Q: The target is a bacterial HNH endonuclease.

Target sequence: MSNEVDAKTARERAKAIAEQRRAERRNRKRKCVVCGVEESDKTPLTAHPEGIGPACKDEVTCLARKAASGR

Starting nanobody: EVQLVESGGGLVQAGGSLRLSCAASGFTISGNSFGWYRQAPGKQRVVVASINSDDTTHYPDSVKGRFTISRDNAKNTVYLQMNSLKPEDTAVYYCAKVRFTANGFKSHWGQGTQVTVSS

The two are predicted to dock like this:
């Protein structure tokens, strides 16, 4: 009886850790494939027109940022 | 042939207003991204306004609340409304069309229009 409860508690803890790690991966912010900026309210991302990943909605500021980095 | 022609620059007193126009020909401006840039003597060319393909706009803090970018698809023209002008806004102003490509970006530039703000 108590060994069964202990084993069940260990399984529930393992599942909670796995769920936390999945949530941390979901919360990882995307980055623009052009300039590398992290997605935020000030730097929203959308699909790149050529389909190569997320890219800045503001193409103008994105390219100004990229030019400043020496690219 | 794609062309952008800026106009509306000139001399204005500090505190005044100007509206710049960027007339496009050879393509339709709807669905395209545009920026207004400025370059003062001895300084780098910098972005002062941008408008995305979905009409979302962005401004640096130095002009936010004073400058407004817009487009009129019927006239095929992009505008920059500049209010509360300061001497430090004195520069050549450029309009540019920008889009992403697989290997980077493409841009087309106008010739620029001079804005001079006297104190």
């Amino acid at each position: 009886m108590s060994n069964e409860v202990d084993a069940k508690t260990a399984r529930e803890r393992a599942k909670a850790i796995a769920e936390q790690r999945r949530a941390e991966r979901r919360n990882r912010k995307r980055k623009c494939v052009v300039c590398g900026v992290e997605e935020s309210d000030k730097t929203p991302l959308t699909a790149h027109p050529e389909g190569i990943g997320p890219a800045c909605k503001d193409e103008v500021t994105c390219l100004a940022r990229k030019a400043a980095s020496g690219r | 042939e794609v062309q952008l022609v800026e106009s509306g620059g000139g001399l204005v007193q500090a505190g005044g207003s100007l509206r710049l126009s960027c007339a496009a020909s050879g393509f339709t401006i709807s669905g395209n991204s545009f920026g207004w840039y400025r370059q003062a003597p001895g300084k780098q060319r910098v972005v002062v306004a941008s408008i995305n393909s979905d009409d979302t706009t962005h401004y640096p803090d130095s002009v936010k609340g004073r400058f407004t970018i817009s487009r009129d698809n019927a006239k095929n023209t992009v505008y920059l409304q500049m209010n509360s002008l300061k001497p430090e806004d004195t520069a050549v102003y450029y309009c540019a069309k920008v889009r992403f490509t697989a290997n980077g970006f493409k841009s087309h530039w106008g010739q620029g229009t001079q804005v001079t703000v006297s104190s």

All structures and outcomes here are computed predictions, not experimental measurements. What does F105V do in the nanobody?

A: Computed binding stays about level. In CDR3, F105 rests against target L63, and valine keeps that contact while adding target K66. Elsewhere, binder H58 and F100 lose hydrogen bonds, and F100 trades target L63 for C56. The gains and losses may cancel. The starting nanobody remains the parent sequence.

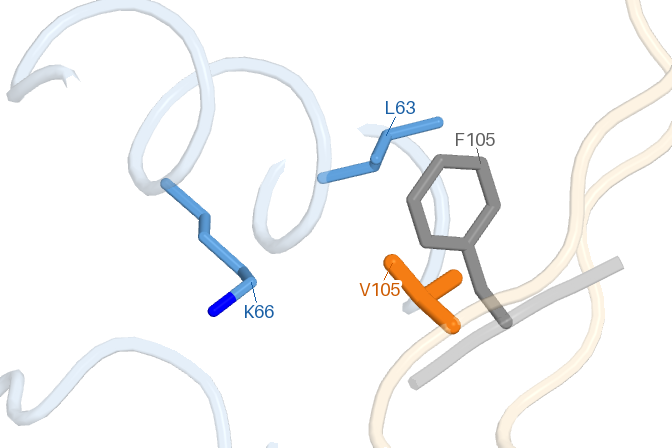
F105V beside target L63 and K66, with the old side chain gray, the new one orange and target residues blue. Only one of the repeated predictions is pictured each time, with dashes for its possible hydrogen bonds; the text goes by what most predictions agree on, which may be fewer bonds.

Q: What about G35I with H58N?

A: This variant underperforms in silico and is dropped. In the parent sequence, G35 in CDR1 grazes target V60, while H58 in CDR2 lies against target D58 and hydrogen-bonds to it. The variant has no reliable placement, and either substitution could be responsible.

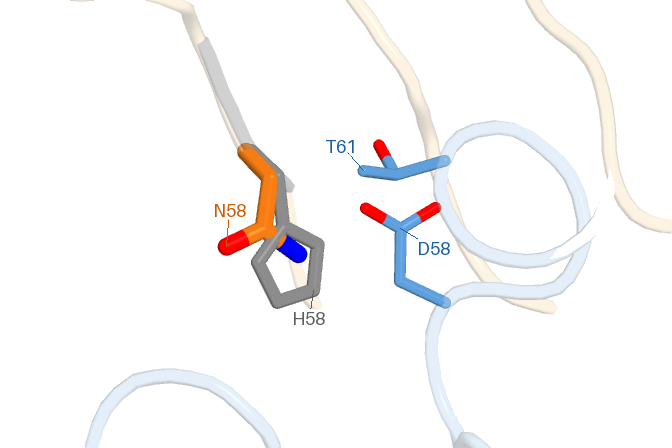
H58N near target D58 and T61, with the variant laid onto the parent's pose.

Q: How do N52E and F100L fare together?

A: They are predicted to be tolerated, with no gain to carry forward. N52 in CDR2 normally hydrogen-bonds to the backbone of target K57. F100 in CDR3 nestles among target V34, H48, P49, A55, E59, C62 and L63. The variant's pose is too uncertain for contacts to explain the result.

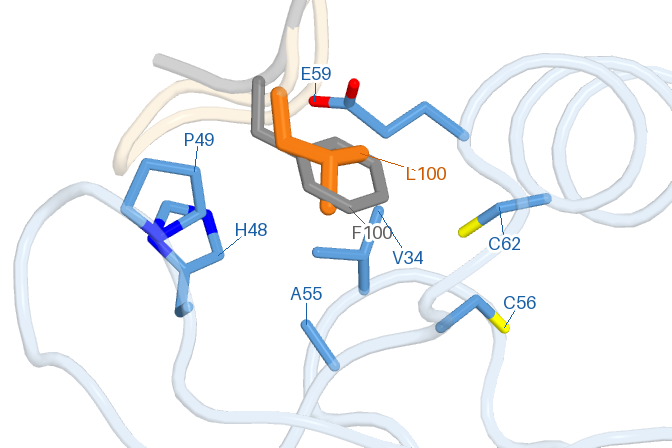
F100L among target V34, H48, P49, A55, C56, E59 and C62.

Q: And F100L alone?

A: Computed binding goes down. No dependable pose emerges, but leucine may fill that pocket less fully than the broad phenyl ring does. The comparison hints that N52E offset the loss in the previous variant. F100 stays.

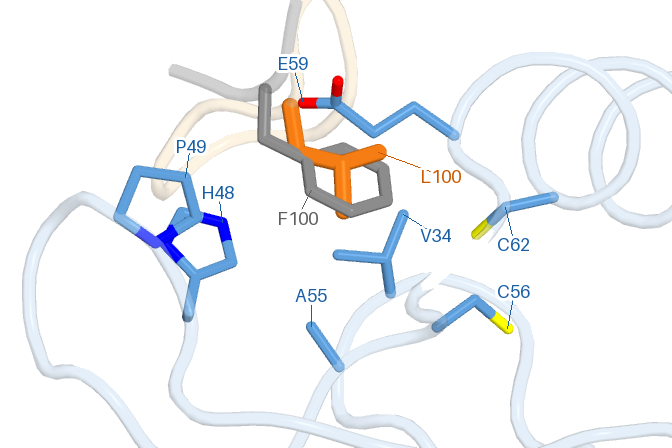
F100L with nearby target residues, including H48, P49 and C62.

Q: What happens with N52D and A102R?

A: The variant is expected to be a stronger binder and becomes the parent sequence. D52 gives up the backbone hydrogen bond to target K57 and hardly meets it. In CDR3, R102 keeps alanine's contact with target E50 and adds a hydrogen bond to its backbone. That bond and a positive charge near a glutamate could explain the gain, though neither substitution is tested alone.

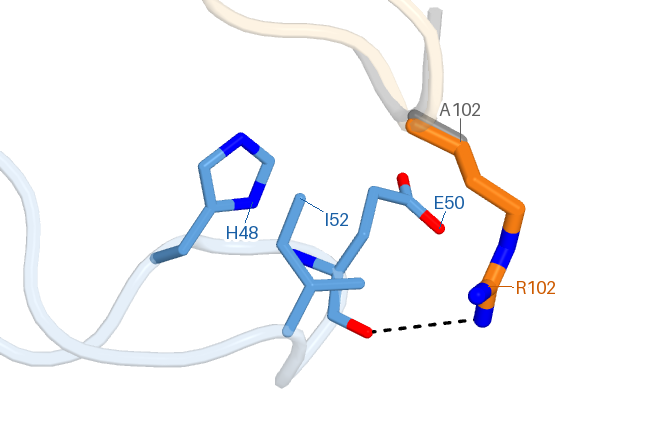
A102R near target H48, E50 and I52.

Q: What do S33N and D54Q do?

A: They are predicted to be damaging and are not kept. In CDR1, N33 hydrogen-bonds to target E59 just as serine does. In CDR2, however, D54 has a salt bridge to target K57, whereas neutral Q54 finds no lasting partner. Binder H58 also loses its bond to target D58. These losses may outweigh new contacts from binder Y37, R102 and F105.

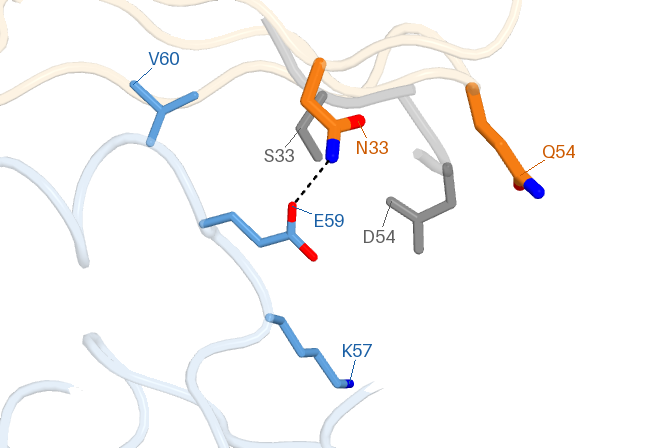
S33N and D54Q with target K57, E59 and V60.

Q: How does G35Y fare?

A: Computed binding falls sharply, so glycine stays. The variant cannot be placed with confidence. Since G35 only brushes target V60, its value may lie in having no side chain, and a tyrosine ring could crowd the interface.

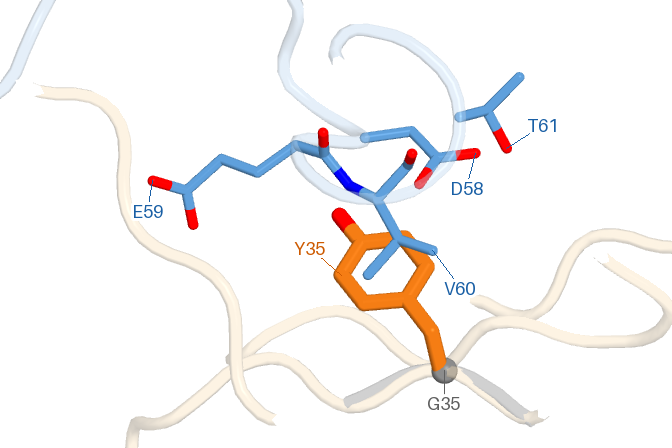
G35Y overlaid on the parent's pose, near target D58, E59, V60 and T61.

Q: What about H58N with F105L?

A: This pair outperforms the parent sequence in silico, and both substitutions are carried forward. N58 keeps the hydrogen bond to target D58 without histidine's packing. L105 reaches target V34, E59 and C62 as well as the original L63, although binder F100 loses its backbone bond to target E59. Branched leucine may fit this largely nonpolar patch better, but the credit cannot be divided.

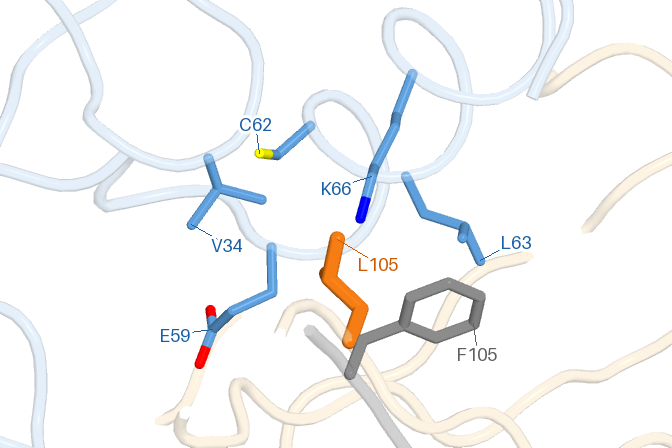
F105L with target V34, E59, C62, L63 and K66.

Q: What does F100H do?

A: It is predicted to be tolerated, leaving the parent sequence unchanged. Histidine keeps most of phenylalanine's packing, hydrogen-bonds to the backbone of target C56 and restores the bond from its own backbone to target E59. Meanwhile, binder V47 loses target V60, and binder T56 loses a bond to target K57. A flat ring seems to suit this pocket even when polar.

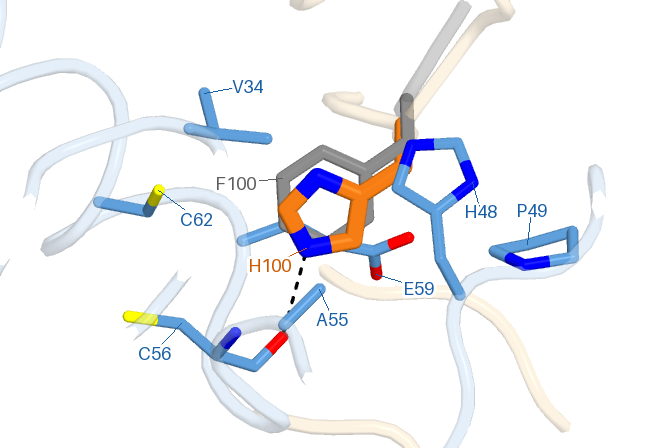
F100H among target residues including H48, C56 and E59.

Q: And G35S?

A: This variant is expected to be a much weaker binder and is discarded. No trustworthy pose shows what replaces glycine's light touch on target V60. Serine is small, so either there is very little room here or the binder depends on glycine's backbone flexibility.

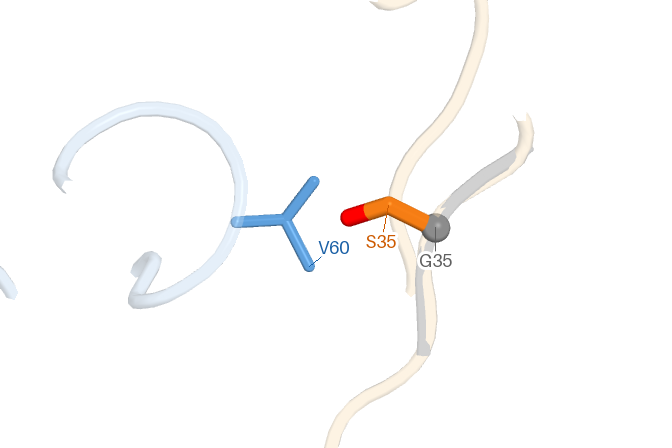
G35S beside target V60, superimposed on the parent's pose.

Q: What comes of N58D with F100L?

A: Computed binding drops steeply, and neither is kept. The pose is uncertain, but aspartate would put a negative charge where binder N58 hydrogen-bonds to target D58, inviting repulsion. Leucine also removes the ring from the pocket around target H48 and P49. Both may contribute.

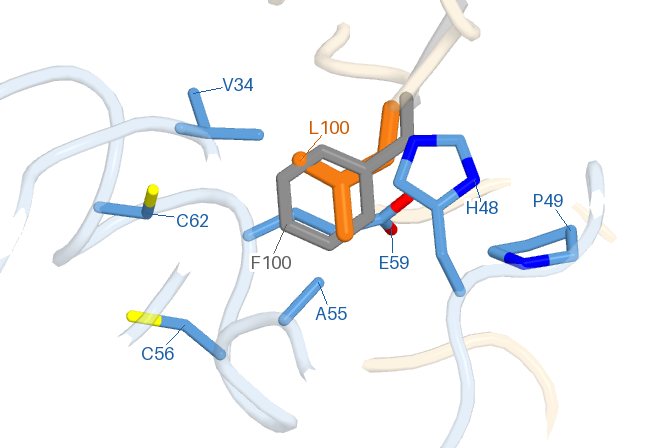
F100L near target residues including V34, H48 and P49.

Q: How about D52L?

A: It is predicted to be advantageous and joins the parent sequence. By this stage D52 forms a salt bridge with target K57, whereas leucine leans against target D58. Binder D54 and T56 lose their bonds to K57 too. In the framework, V47 moves from target V60 to T61 and A64, and Q44 reaches target A68. Removing a negative charge near target D58 may let the binder settle more favorably, even at the cost of salt bridges.

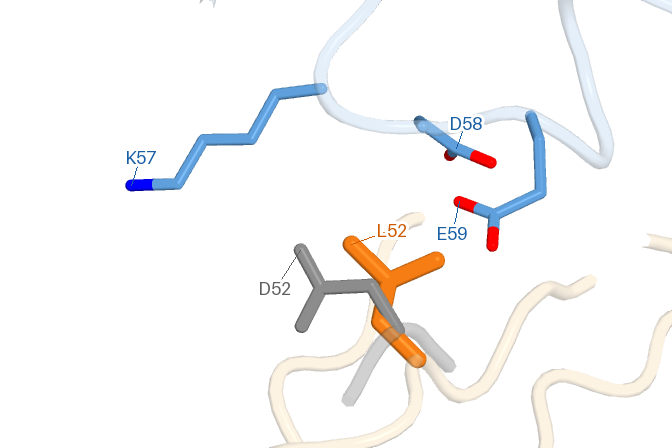
D52L with target K57, D58 and E59.

Q: What do G35W and L52W do together?

A: The variant underperforms badly in silico and is set aside. Its pose is unresolved. The largest side chain replaces both the glycine by target V60 and the leucine on target D58, so crowding is plausible. Earlier results at binder position 35 suggest G35W could suffice, leaving the effect of L52W unknown.

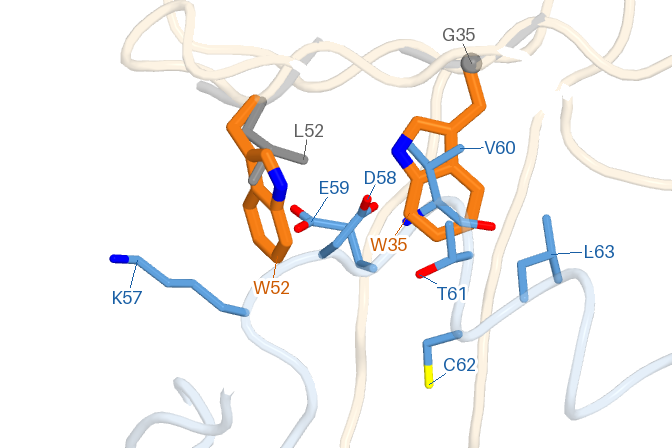
G35W and L52W laid onto the parent's pose, along target K57 through L63.

Q: What about R99L and G104D?

A: Computed binding goes down, so the parent sequence stands. Both sit in CDR3. R99 skims target E59, and L99 has no steady contact. G104 lies lightly against target V34 and H48, while D104 makes a salt bridge to target K66. The backbone bond to target H48 passes from binder T101 to R102, and binder S33 loses packing against target E59. These contacts do not clearly explain the decline, though the loop's shape may be disturbed.

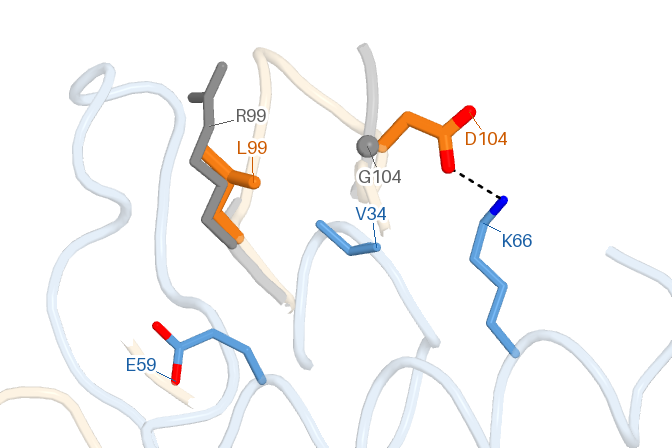
R99L and G104D with target V34, E59 and K66.

Q: How does G35I fare alone?

A: It is predicted to be severely damaging and is rejected. There is no reliable pose, but the result matches those for serine and tyrosine, supporting the idea that the spot facing target V60 has no room for a side chain.

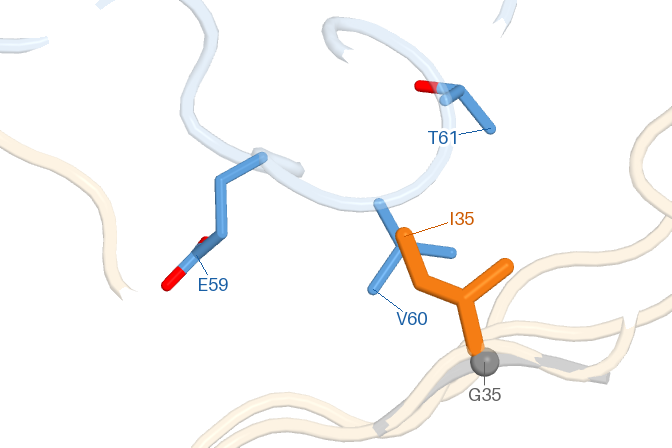
G35I near target E59, V60 and T61, overlaid on the parent's pose.

Q: What happens with F34D and F100H?

A: Computed binding is essentially unchanged, and the pair is not adopted. Binder position 34 in CDR1 scarcely meets target V60 with either side chain, which may explain why so drastic a change is tolerated. H100 again keeps most of the pocket contacts and bonds to the backbone of target C56, though it loses target C62.

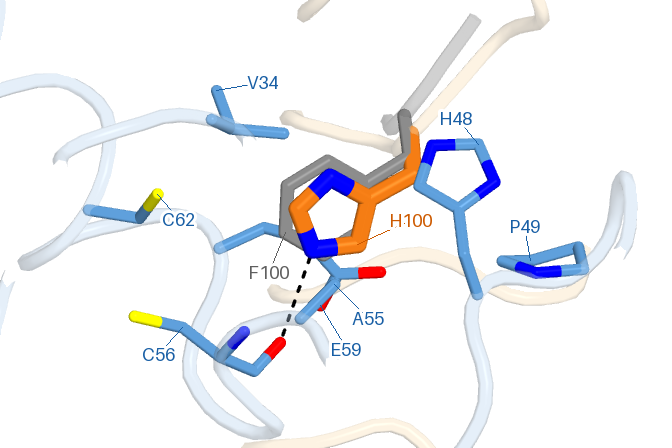
F100H with target residues including P49, C56 and C62.

Q: And R99E with T101G?

A: This variant is expected to be a weaker binder and is not retained. E99 loses arginine's faint contact with target E59, while G101 preserves threonine's backbone bond to target H48. Binder G104 gains a bond to H48 too, but F100 loses target V34, C56 and C62. Glycine may loosen CDR3, or R99 may help through charge or loop support, since both variants that replace it decline.

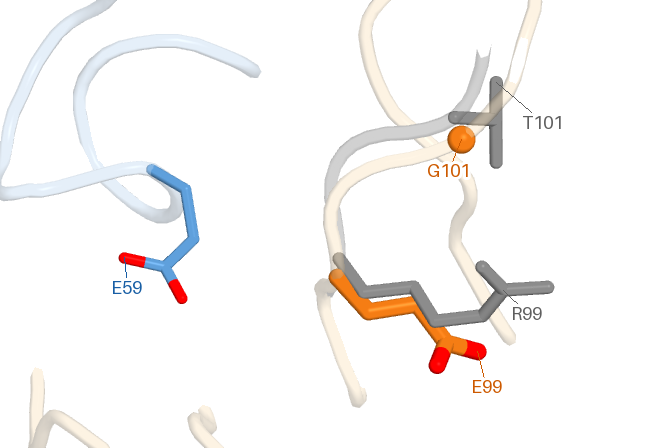
R99E and T101G with target E59.

Q: Which design is best overall?

A: It is the parent sequence established by D52L, carrying N52L, H58N, A102R and F105L relative to the start. It far outperforms the starting nanobody in silico, and its interface is predicted with moderate confidence.

Final sequence: EVQLVESGGGLVQAGGSLRLSCAASGFTISGNSFGWYRQAPGKQRVVVASILSDDTTNYPDSVKGRFTISRDNAKNTVYLQMNSLKPEDTAVYYCAKVRFTRNGLKSHWGQGTQVTVSS

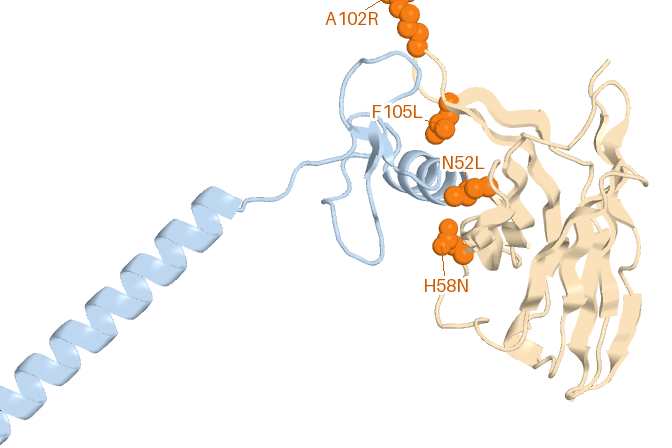
The final complex, with the target pale blue, the binder pale orange and side chains that differ from the start as orange spheres.

Q: What does this target want from a binder?

A: The predictions favor a flat ring, phenylalanine or histidine, at binder position 100, in the pocket around target H48, P49 and A55. Nonpolar side chains cover the neighboring surface: binder L105 meets target V34, C62 and L63, while binder Y37, V47, V98 and W109 line the helix from target V60 to A64.

They also favor neutral hydrogen-bonding partners for the target's acids, with binder S50 and N58 facing target D58 and binder S33 facing target E59. The backbone of binder T101 holds target H48. Leucine is preferred over aspartate at binder position 52. R102 arrives in a favorable pair but has no steady contact in the final complex, so its role is less certain.

Above all, the predictions argue against replacing binder G35. They also disfavor F100L and, on evidence from paired substitutions only, an acid at binder position 58 or the loss of binder R99.